# Fitting a nanobody to an acidic, helical face of glycerol-3-phosphate acyltransferase

How do you bind a surface crowded with carboxylates without paying too much to strip away their water? This site on a gammaproteobacterial glycerol-3-phosphate acyltransferase is mostly helical and rich in Asp and Glu, with hydrophobic and basic side chains scattered among them. A binder has to cover the greasy spots while leaving the charges paired or solvated. All structures and outcomes here are computed, and none has been checked by experiment.

Target sequence: MQTDRFIAHVYEDCPQLAPDVVHQCTLIALDSLCEQLPKDQTARMAEQLPDEISDAIRAGGERSDTSYVPISLDDFYGKVEFRTELPSRDTRQLVASVIRTLDKALSDGEAEAVALDLPSELDRLLH

Starting nanobody: QVQLVESGGGLAKPGGSLRLSCVATGTILGIDFMGWYRQAPGKDRELVAEISKSGKTKYADSVKGRFTISRDDAKNAVYLQMSDLKSEDTAVYYCNILDIPKPGGIYRFRNYWGQGTRVTVSS

The predicted pose of the binder on its target:
């Protein structure tokens, strides 16, 4: 999946946001998600994705914190809201769309591996 | 090329204070977030504090109320005031700048990292 199609899928779910806002905030959401995944996982994901998407994923993976206490869903939304500066409802809608689009863009094996590697509180983002 | 230089680390006693500084030099485009990370021996690197361009702050739970992050955009600098230091604060502290793509600009997410400054808290 190319970058423009990835962003278009997210925009279809968030039409109230300007296209350039969707573009920037999609990358921020991917970066923030990948902080919650092992660095090796994020490297494999980035190999399957176009340059801009892979850059955000690798940047997040460089800051990966798979510490003892996994992030809660509320704390994850709060981090994305902090970085995007979007209202809370727009943040949650955008994050959900980004995760669905990422699942479509990855191979089935890699999408399953990501689902297994996510902190348990974040499993609800896959539904 | 961007270079980050940390300073202000050292030895402290429990309950003591230190102030970390980080100054960025070179060509810097779009400093949206500045932050401090730390890595204790045998542990993964973790976020300590970050500050947005608008001055919003976020802290790790373990340092809330004890540490304060600030930035000085005129100097391309970020600071971490550390108070009420504990032995668990012993780590190498790394400065981070996250460059986020701007509309119509270069769309490259990029971290810049300092080389670290050591903080040791012991009696």

Numbering is sequential along each chain, so it differs from standard antibody schemes.

In the starting model, the binder's CDR3 lays Phe109 against target Leu27, Ile28, Asp31, Asp55, Ala56 and Ala59, beside a salt bridge from binder Arg108 to target Asp55. Binder Tyr37, Leu98, Asn111 and Trp113 gather around target Arg63, while binder Phe33, Glu50, Lys56 and Lys58 meet target Phe82. Every substitution is in the binder, and each variant is built on, and compared with, the best design so far.

## CDR3 and its neighbours

Ile28Leu/Tyr107Ile underperforms the starting design badly in silico. Neither original binder residue, Ile28 in CDR1 or Tyr107 in CDR3, holds a steady contact, yet the variant has no reliable pose. The contacts do not explain this.

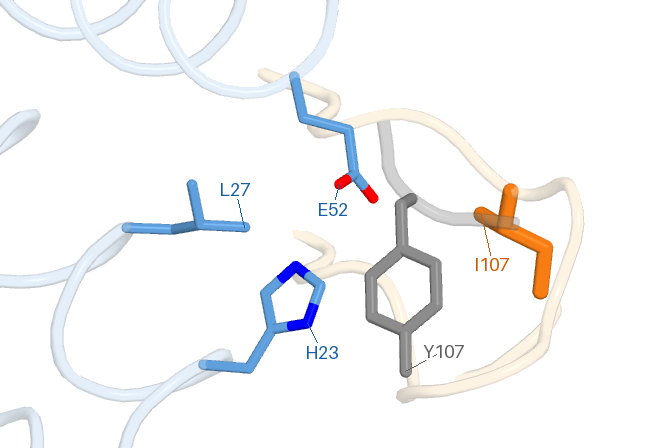
Tyr107Ile near target His23, Leu27 and Glu52, with the old side chain gray, the new one orange and target residues blue. In every panel, a dashed line is a polar contact in that particular model; only those that persist from model to model count as bonds in the text.

Ile106Thr/Tyr107Ile also underperforms by a wide margin. These CDR3 neighbours have no steady contacts to lose, but the model cannot place the variant with confidence. An effect on loop shape is possible, though unproven.

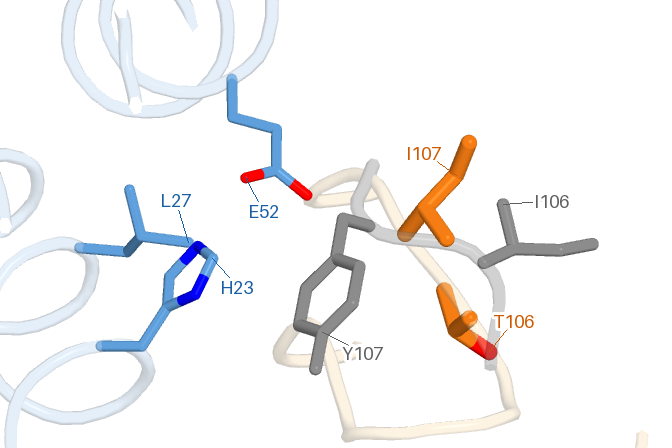
Tyr107Ile and Ile106Thr with target His23, Leu27 and Glu52.

With Ser52Gly/Phe109Asp, computed performance falls sharply. Binder Ser52 in CDR2 only grazes target Phe82 and Glu85, whereas Phe109 covers a broad patch. Replacing that ring with a carboxylate near target Asp31 and Asp55 trades packing for likely repulsion, a plausible reason why no dependable pose emerges.

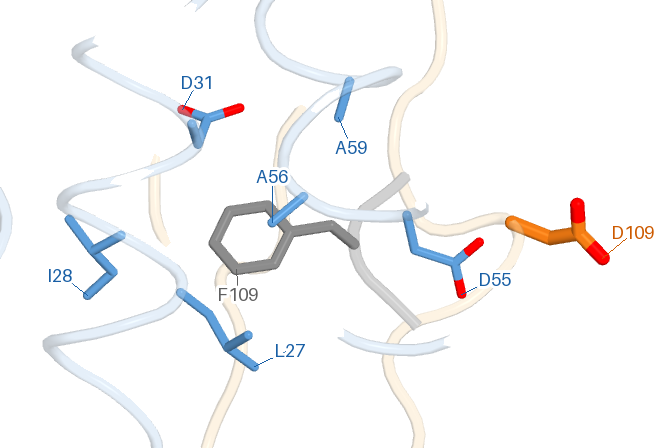
Phe109Asp, overlaid on the earlier pose, with target Leu27, Ile28, Asp31, Asp55, Ala56 and Ala59.

Tyr107Ile/Arg108Thr heavily underperforms in silico. Threonine is too short and lacks the charge to replace the salt bridge from Arg108 to target Asp55. That may be why the placement becomes uncertain, although both substitutions could contribute.

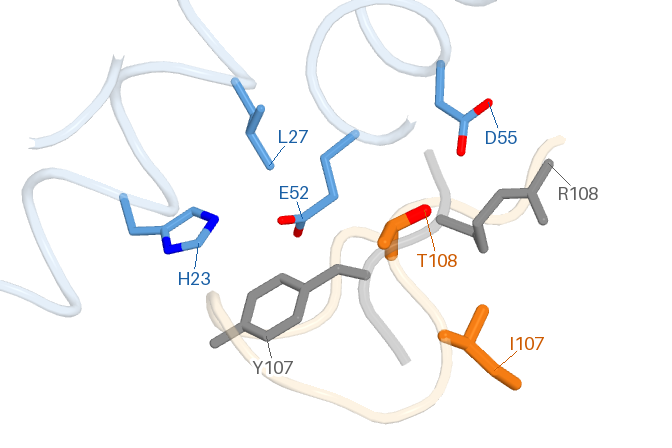
Tyr107Ile and Arg108Thr, overlaid on the earlier pose, with target His23, Leu27, Glu52 and Asp55.

## CDR2 and CDR3 at opposite ends of the site

Lys56Ser/Arg108Thr likewise falls far behind the starting design. Binder Lys56 normally rests on target Phe82, but this variant yields no trustworthy pose to inspect. It removes two positive charges facing an acidic protein, and the repeated loss of Arg108 makes that residue a suspect.

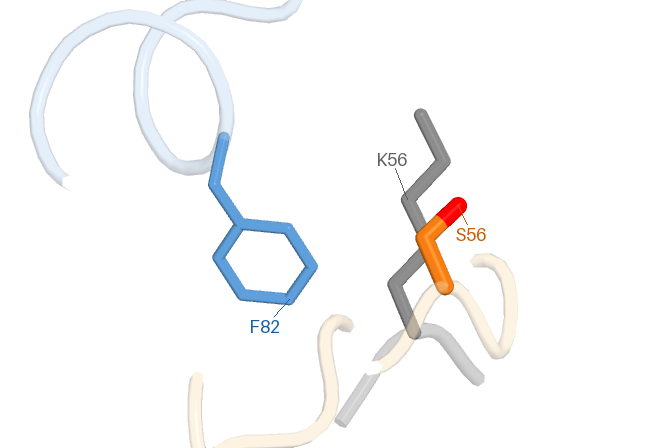
Lys56Ser beside target Phe82.

Lys56Ser/Lys58Tyr underperforms in silico, though less severely. Ser56 still touches target Phe82, and Tyr58 packs on both Lys79 and Phe82. Elsewhere, binder Lys43 gains target Tyr68 and Pro101 gains Leu27, but Ile100 loses Gln24. Binder Asp61 also approaches target Asp75, and that repulsion may offset the added packing.

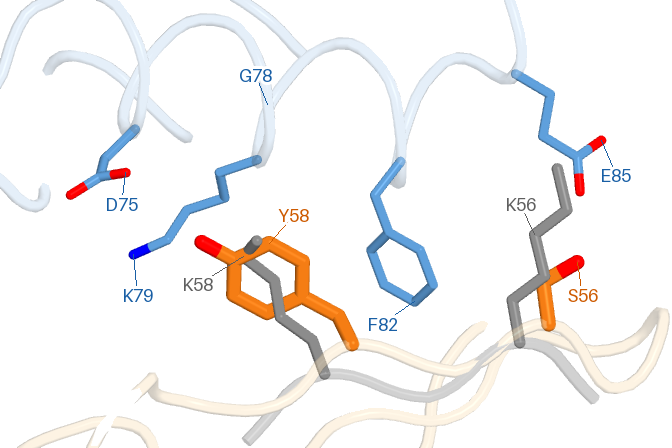
Lys58Tyr and Lys56Ser with target Asp75, Gly78, Lys79, Phe82 and Glu85.

Lys56Ser/Tyr107Ile outperforms the starting design in silico and becomes the best design so far. Ser56 keeps the contact with target Phe82. Unlike the tyrosine, Ile107 packs on target His23, Gln24 and Leu27, and its backbone hydrogen-bonds to Glu52. Around it, binder Ile106 meets target Glu52, Arg108 now pairs with Asp51, and the Phe109 backbone bonds to Asp55. In exchange, binder Ile100 and Pro101 release target Gln24, and Leu98 leaves Arg63.

CDR3 appears to have reseated itself. Both substitutions also occur in variants that fare poorly, so their value seems to depend on what accompanies them.

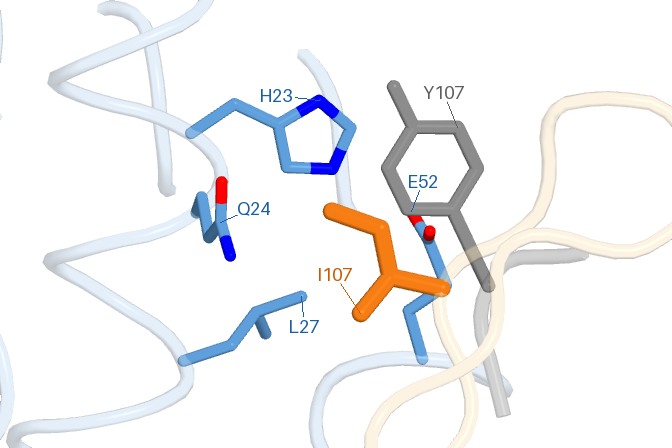
Tyr107Ile with target His23, Gln24, Leu27 and Glu52.

## Around target Asp51, Arg63 and Leu27

Against this new baseline, Ile106Thr/Arg108Thr underperforms greatly. It alters the side chain packing on target Glu52 and removes the charge paired with Asp51, leaving no convincing pose. Every Arg108Thr variant has behaved this way, which suggests the cation matters, although none changes it alone.

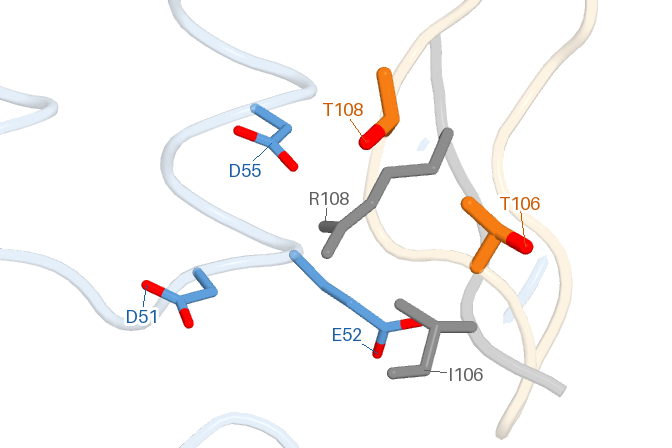
Arg108Thr and Ile106Thr with target Asp51, Glu52 and Asp55.

Phe33Gln/Asn111Arg brings another steep drop in silico. Phe33 in CDR1 packs on target Phe82 and Arg83, while Asn111 in CDR3 hydrogen-bonds to Glu62, Arg63 and the backbone of Ala59. Glutamine gives up the aromatic surface, and arginine puts a long cation beside target Arg63. Either could account for the unresolved pose.

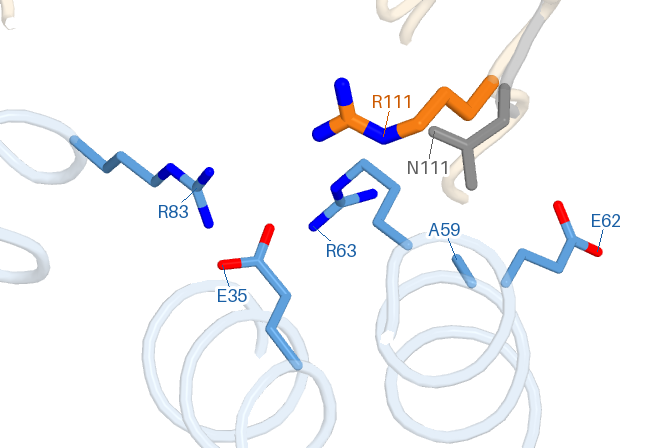
Asn111Arg, overlaid on the earlier pose, with target Glu35, Ala59, Glu62, Arg63 and Arg83.

Pro101Leu/Ile107Met outperforms the best design so far in silico, and both substitutions carry forward. Binder position 101 has no steady contact before or after. Met107 lets go of target His23 but keeps Gln24, Leu27 and the backbone bond to Glu52. Binder Leu98 regains target Arg63, and Asn111 adds packing on Glu62. A flexible methionine, the release of proline's backbone constraint, or both may let the loop settle better.

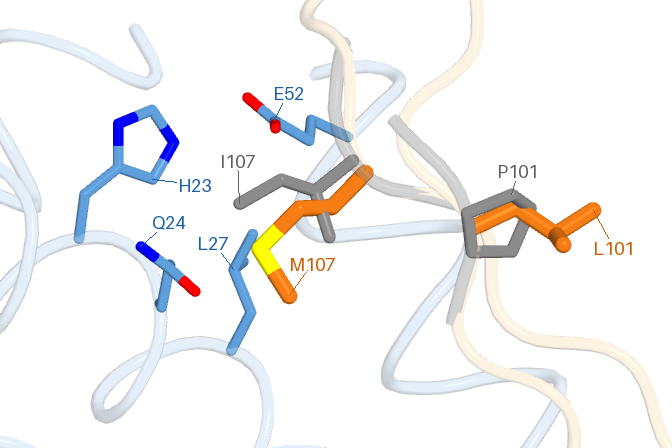
Ile107Met and Pro101Leu with target His23, Gln24, Leu27 and Glu52.

For Asn96Gln/Leu98Trp, the computed result is far worse. Binder position 96 only brushes target Arg63 with either amide. Trp98 keeps leucine's contact with Arg63 and extends to target Ile28, Asp31 and Arg83, but binder Phe109 loses Ala59 and Asn111 loses its packing on Glu62. The indole may be wedging its neighbours away, so touching more of the target need not help.

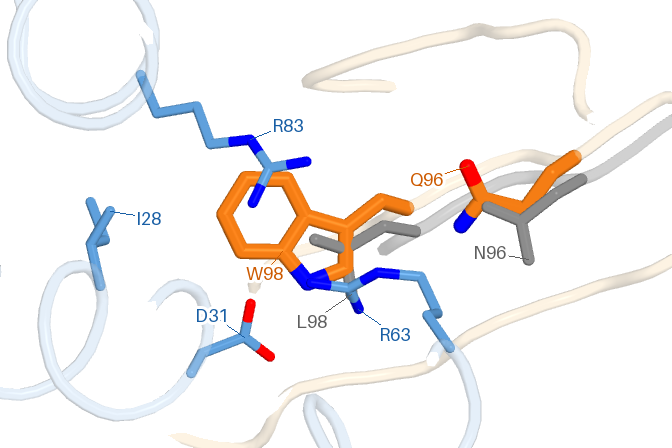
Leu98Trp and Asn96Gln with target Ile28, Asp31, Arg63 and Arg83.

## The Phe82 helix

Glu50Thr/Ser56Thr underperforms by a long way in silico. Both CDR2 positions pack on target Phe82, and Glu50 also forms a salt bridge with Arg83. The model finds no firm placement. Losing the ion pair is the more obvious explanation, but branching at position 56 may also hurt.

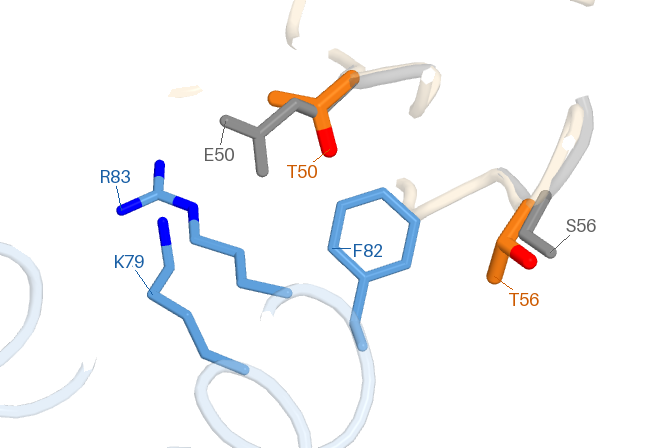
Glu50Thr and Ser56Thr, overlaid on the earlier pose, with target Lys79, Phe82 and Arg83.

Lys53Arg/Lys58Phe outperforms the best design so far and takes its place. Binder position 53 has no steady contact with either residue. Lys58 already touches target Lys79 and Phe82, and Phe58 adds Gly78, while binder Asn111 loses its packing on Glu62. A flat ring plausibly suits the surface left open by a helical glycine. Tyrosine here fared worse, but with a different partner substitution and background, so its hydroxyl cannot simply be blamed.

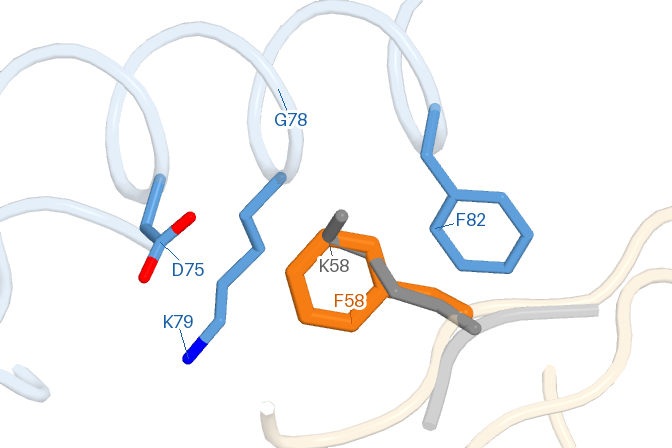
Lys58Phe with target Asp75, Gly78, Lys79 and Phe82.

## CDR3 along the acidic helix

Gly105Lys/Phe109Tyr strongly underperforms in silico. Binder Gly105 only skims target Glu52, and although lysine offers a complementary charge, no credible pose results. Glycine may be needed for the loop's turn, or the added hydroxyl may not fit where Phe109 meets target Leu27, Ile28 and Ala56.

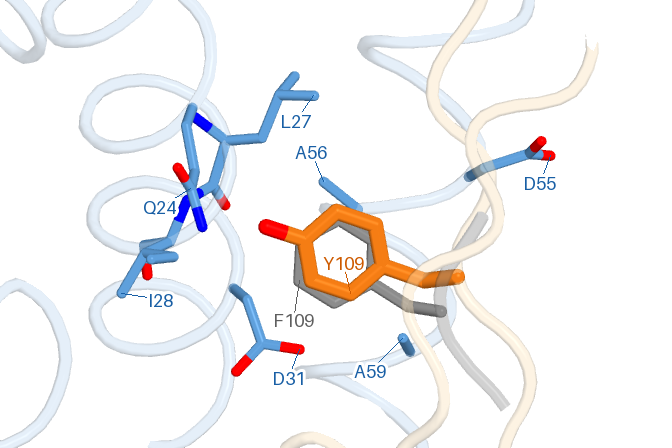
Phe109Tyr with target Gln24, Leu27, Ile28, Asp31, Asp55, Ala56 and Ala59.

Ile106Tyr/Phe109Tyr also trails far behind. Tyr106 extends from target Glu52 to Asp51, while binder Arg108 loses its salt bridge to Asp51. Tyr109 gives up both the packing on target Ile28 and the backbone bond to Asp55. This fits a snug site with little room for a hydroxyl, though the lost ion pair could matter as much.

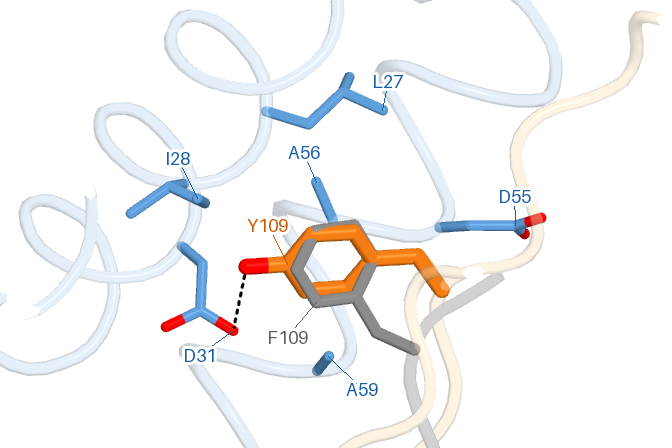
Phe109Tyr with target Leu27, Ile28, Asp31, Asp55, Ala56 and Ala59.

A large computed decline follows Ile106Lys/Asn111Trp. Lys106 stays on target Glu52 and gains a salt bridge to Asp51. Trp111 packs on target Ala59, Glu62 and Arg63 but makes none of asparagine's hydrogen bonds, and binder Tyr37 stops packing on Arg63. Losing that polar network probably outweighs the new ion pair.

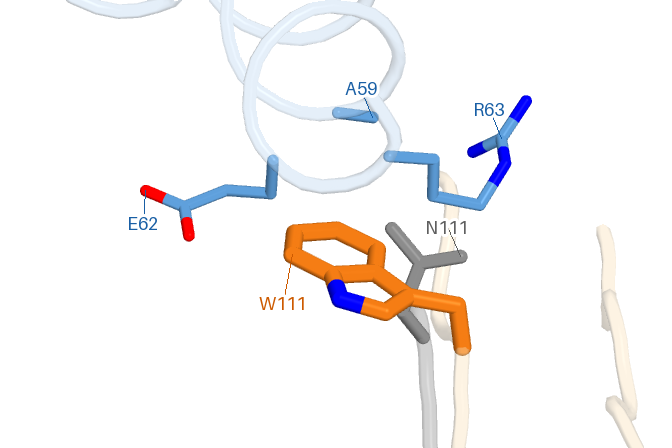
Asn111Trp with target Ala59, Glu62 and Arg63.

Ile106Tyr/Met107Val underperforms substantially in silico. Tyr106 packs on target Asp51 and Glu52 and hydrogen-bonds to their backbones and to Asp55. The shorter Val107 keeps target Leu27 and the backbone bond to Glu52 but loses Gln24. The Arg108 salt bridge and the Phe109 backbone bond both disappear, as in the other Ile106Tyr variant, suggesting that tyrosine competes with its neighbours for this acidic stretch.

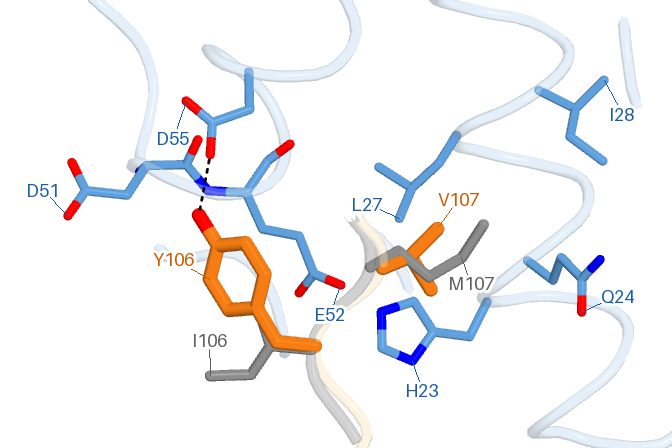
Met107Val and Ile106Tyr with target His23, Gln24, Leu27, Ile28, Asp51, Glu52 and Asp55.

## What the target asks of a binder

The best design overall carries Lys53Arg/Lys56Ser/Lys58Phe/Pro101Leu/Tyr107Met. It far outperforms the start in silico, and its predicted interface is confident.

Final sequence: QVQLVESGGGLAKPGGSLRLSCVATGTILGIDFMGWYRQAPGKDRELVAEISRSGSTFYADSVKGRFTISRDDAKNAVYLQMSDLKSEDTAVYYCNILDILKPGGIMRFRNYWGQGTRVTVSS

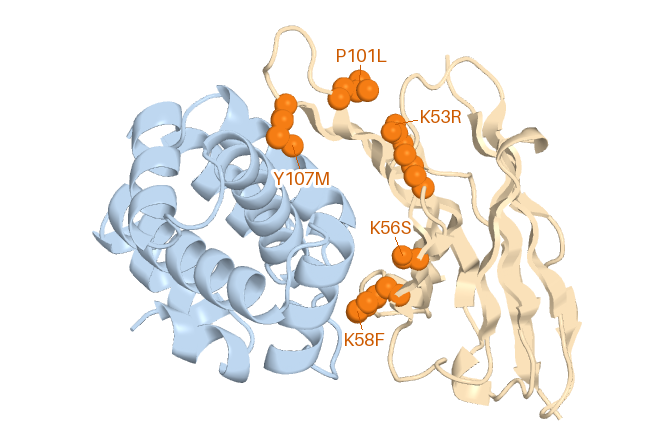
The whole final complex, with the target pale blue, the binder pale orange and side chains that differ from the start as orange spheres.

Since substitutions came in pairs, the lessons for individual positions are inferences. In CDR3, the predictions favor phenylalanine at 109 against target Leu27, Ile28, Ala56 and Ala59, with a flexible aliphatic residue such as Met107 on Gln24 and Leu27. Beside them, binder Arg108 and Arg110 pair with target Asp51 and Asp55, and Ile106 covers Glu52. Target Arg63 appears best served by the compact, hydrogen-bonding Asn111, surrounded by binder Tyr37, Leu98 and Trp113.

At target Phe82, the models favor aromatic packing from binder Phe33 and Phe58, a small residue at 56, and Glu50 paired with target Arg83. Like charges remain close at binder Glu46 and target Asp65, and at binder Asp61 and target Asp75, and no variant alters those positions.

The predictions argue against removing the Arg108 or Glu50 charges, putting a carboxylate or hydroxyl at 109, and adding bulk at 98, 106 or 111. Extra contacts appear to offer little when they displace the salt bridges and hydrogen bonds that satisfy this polar surface.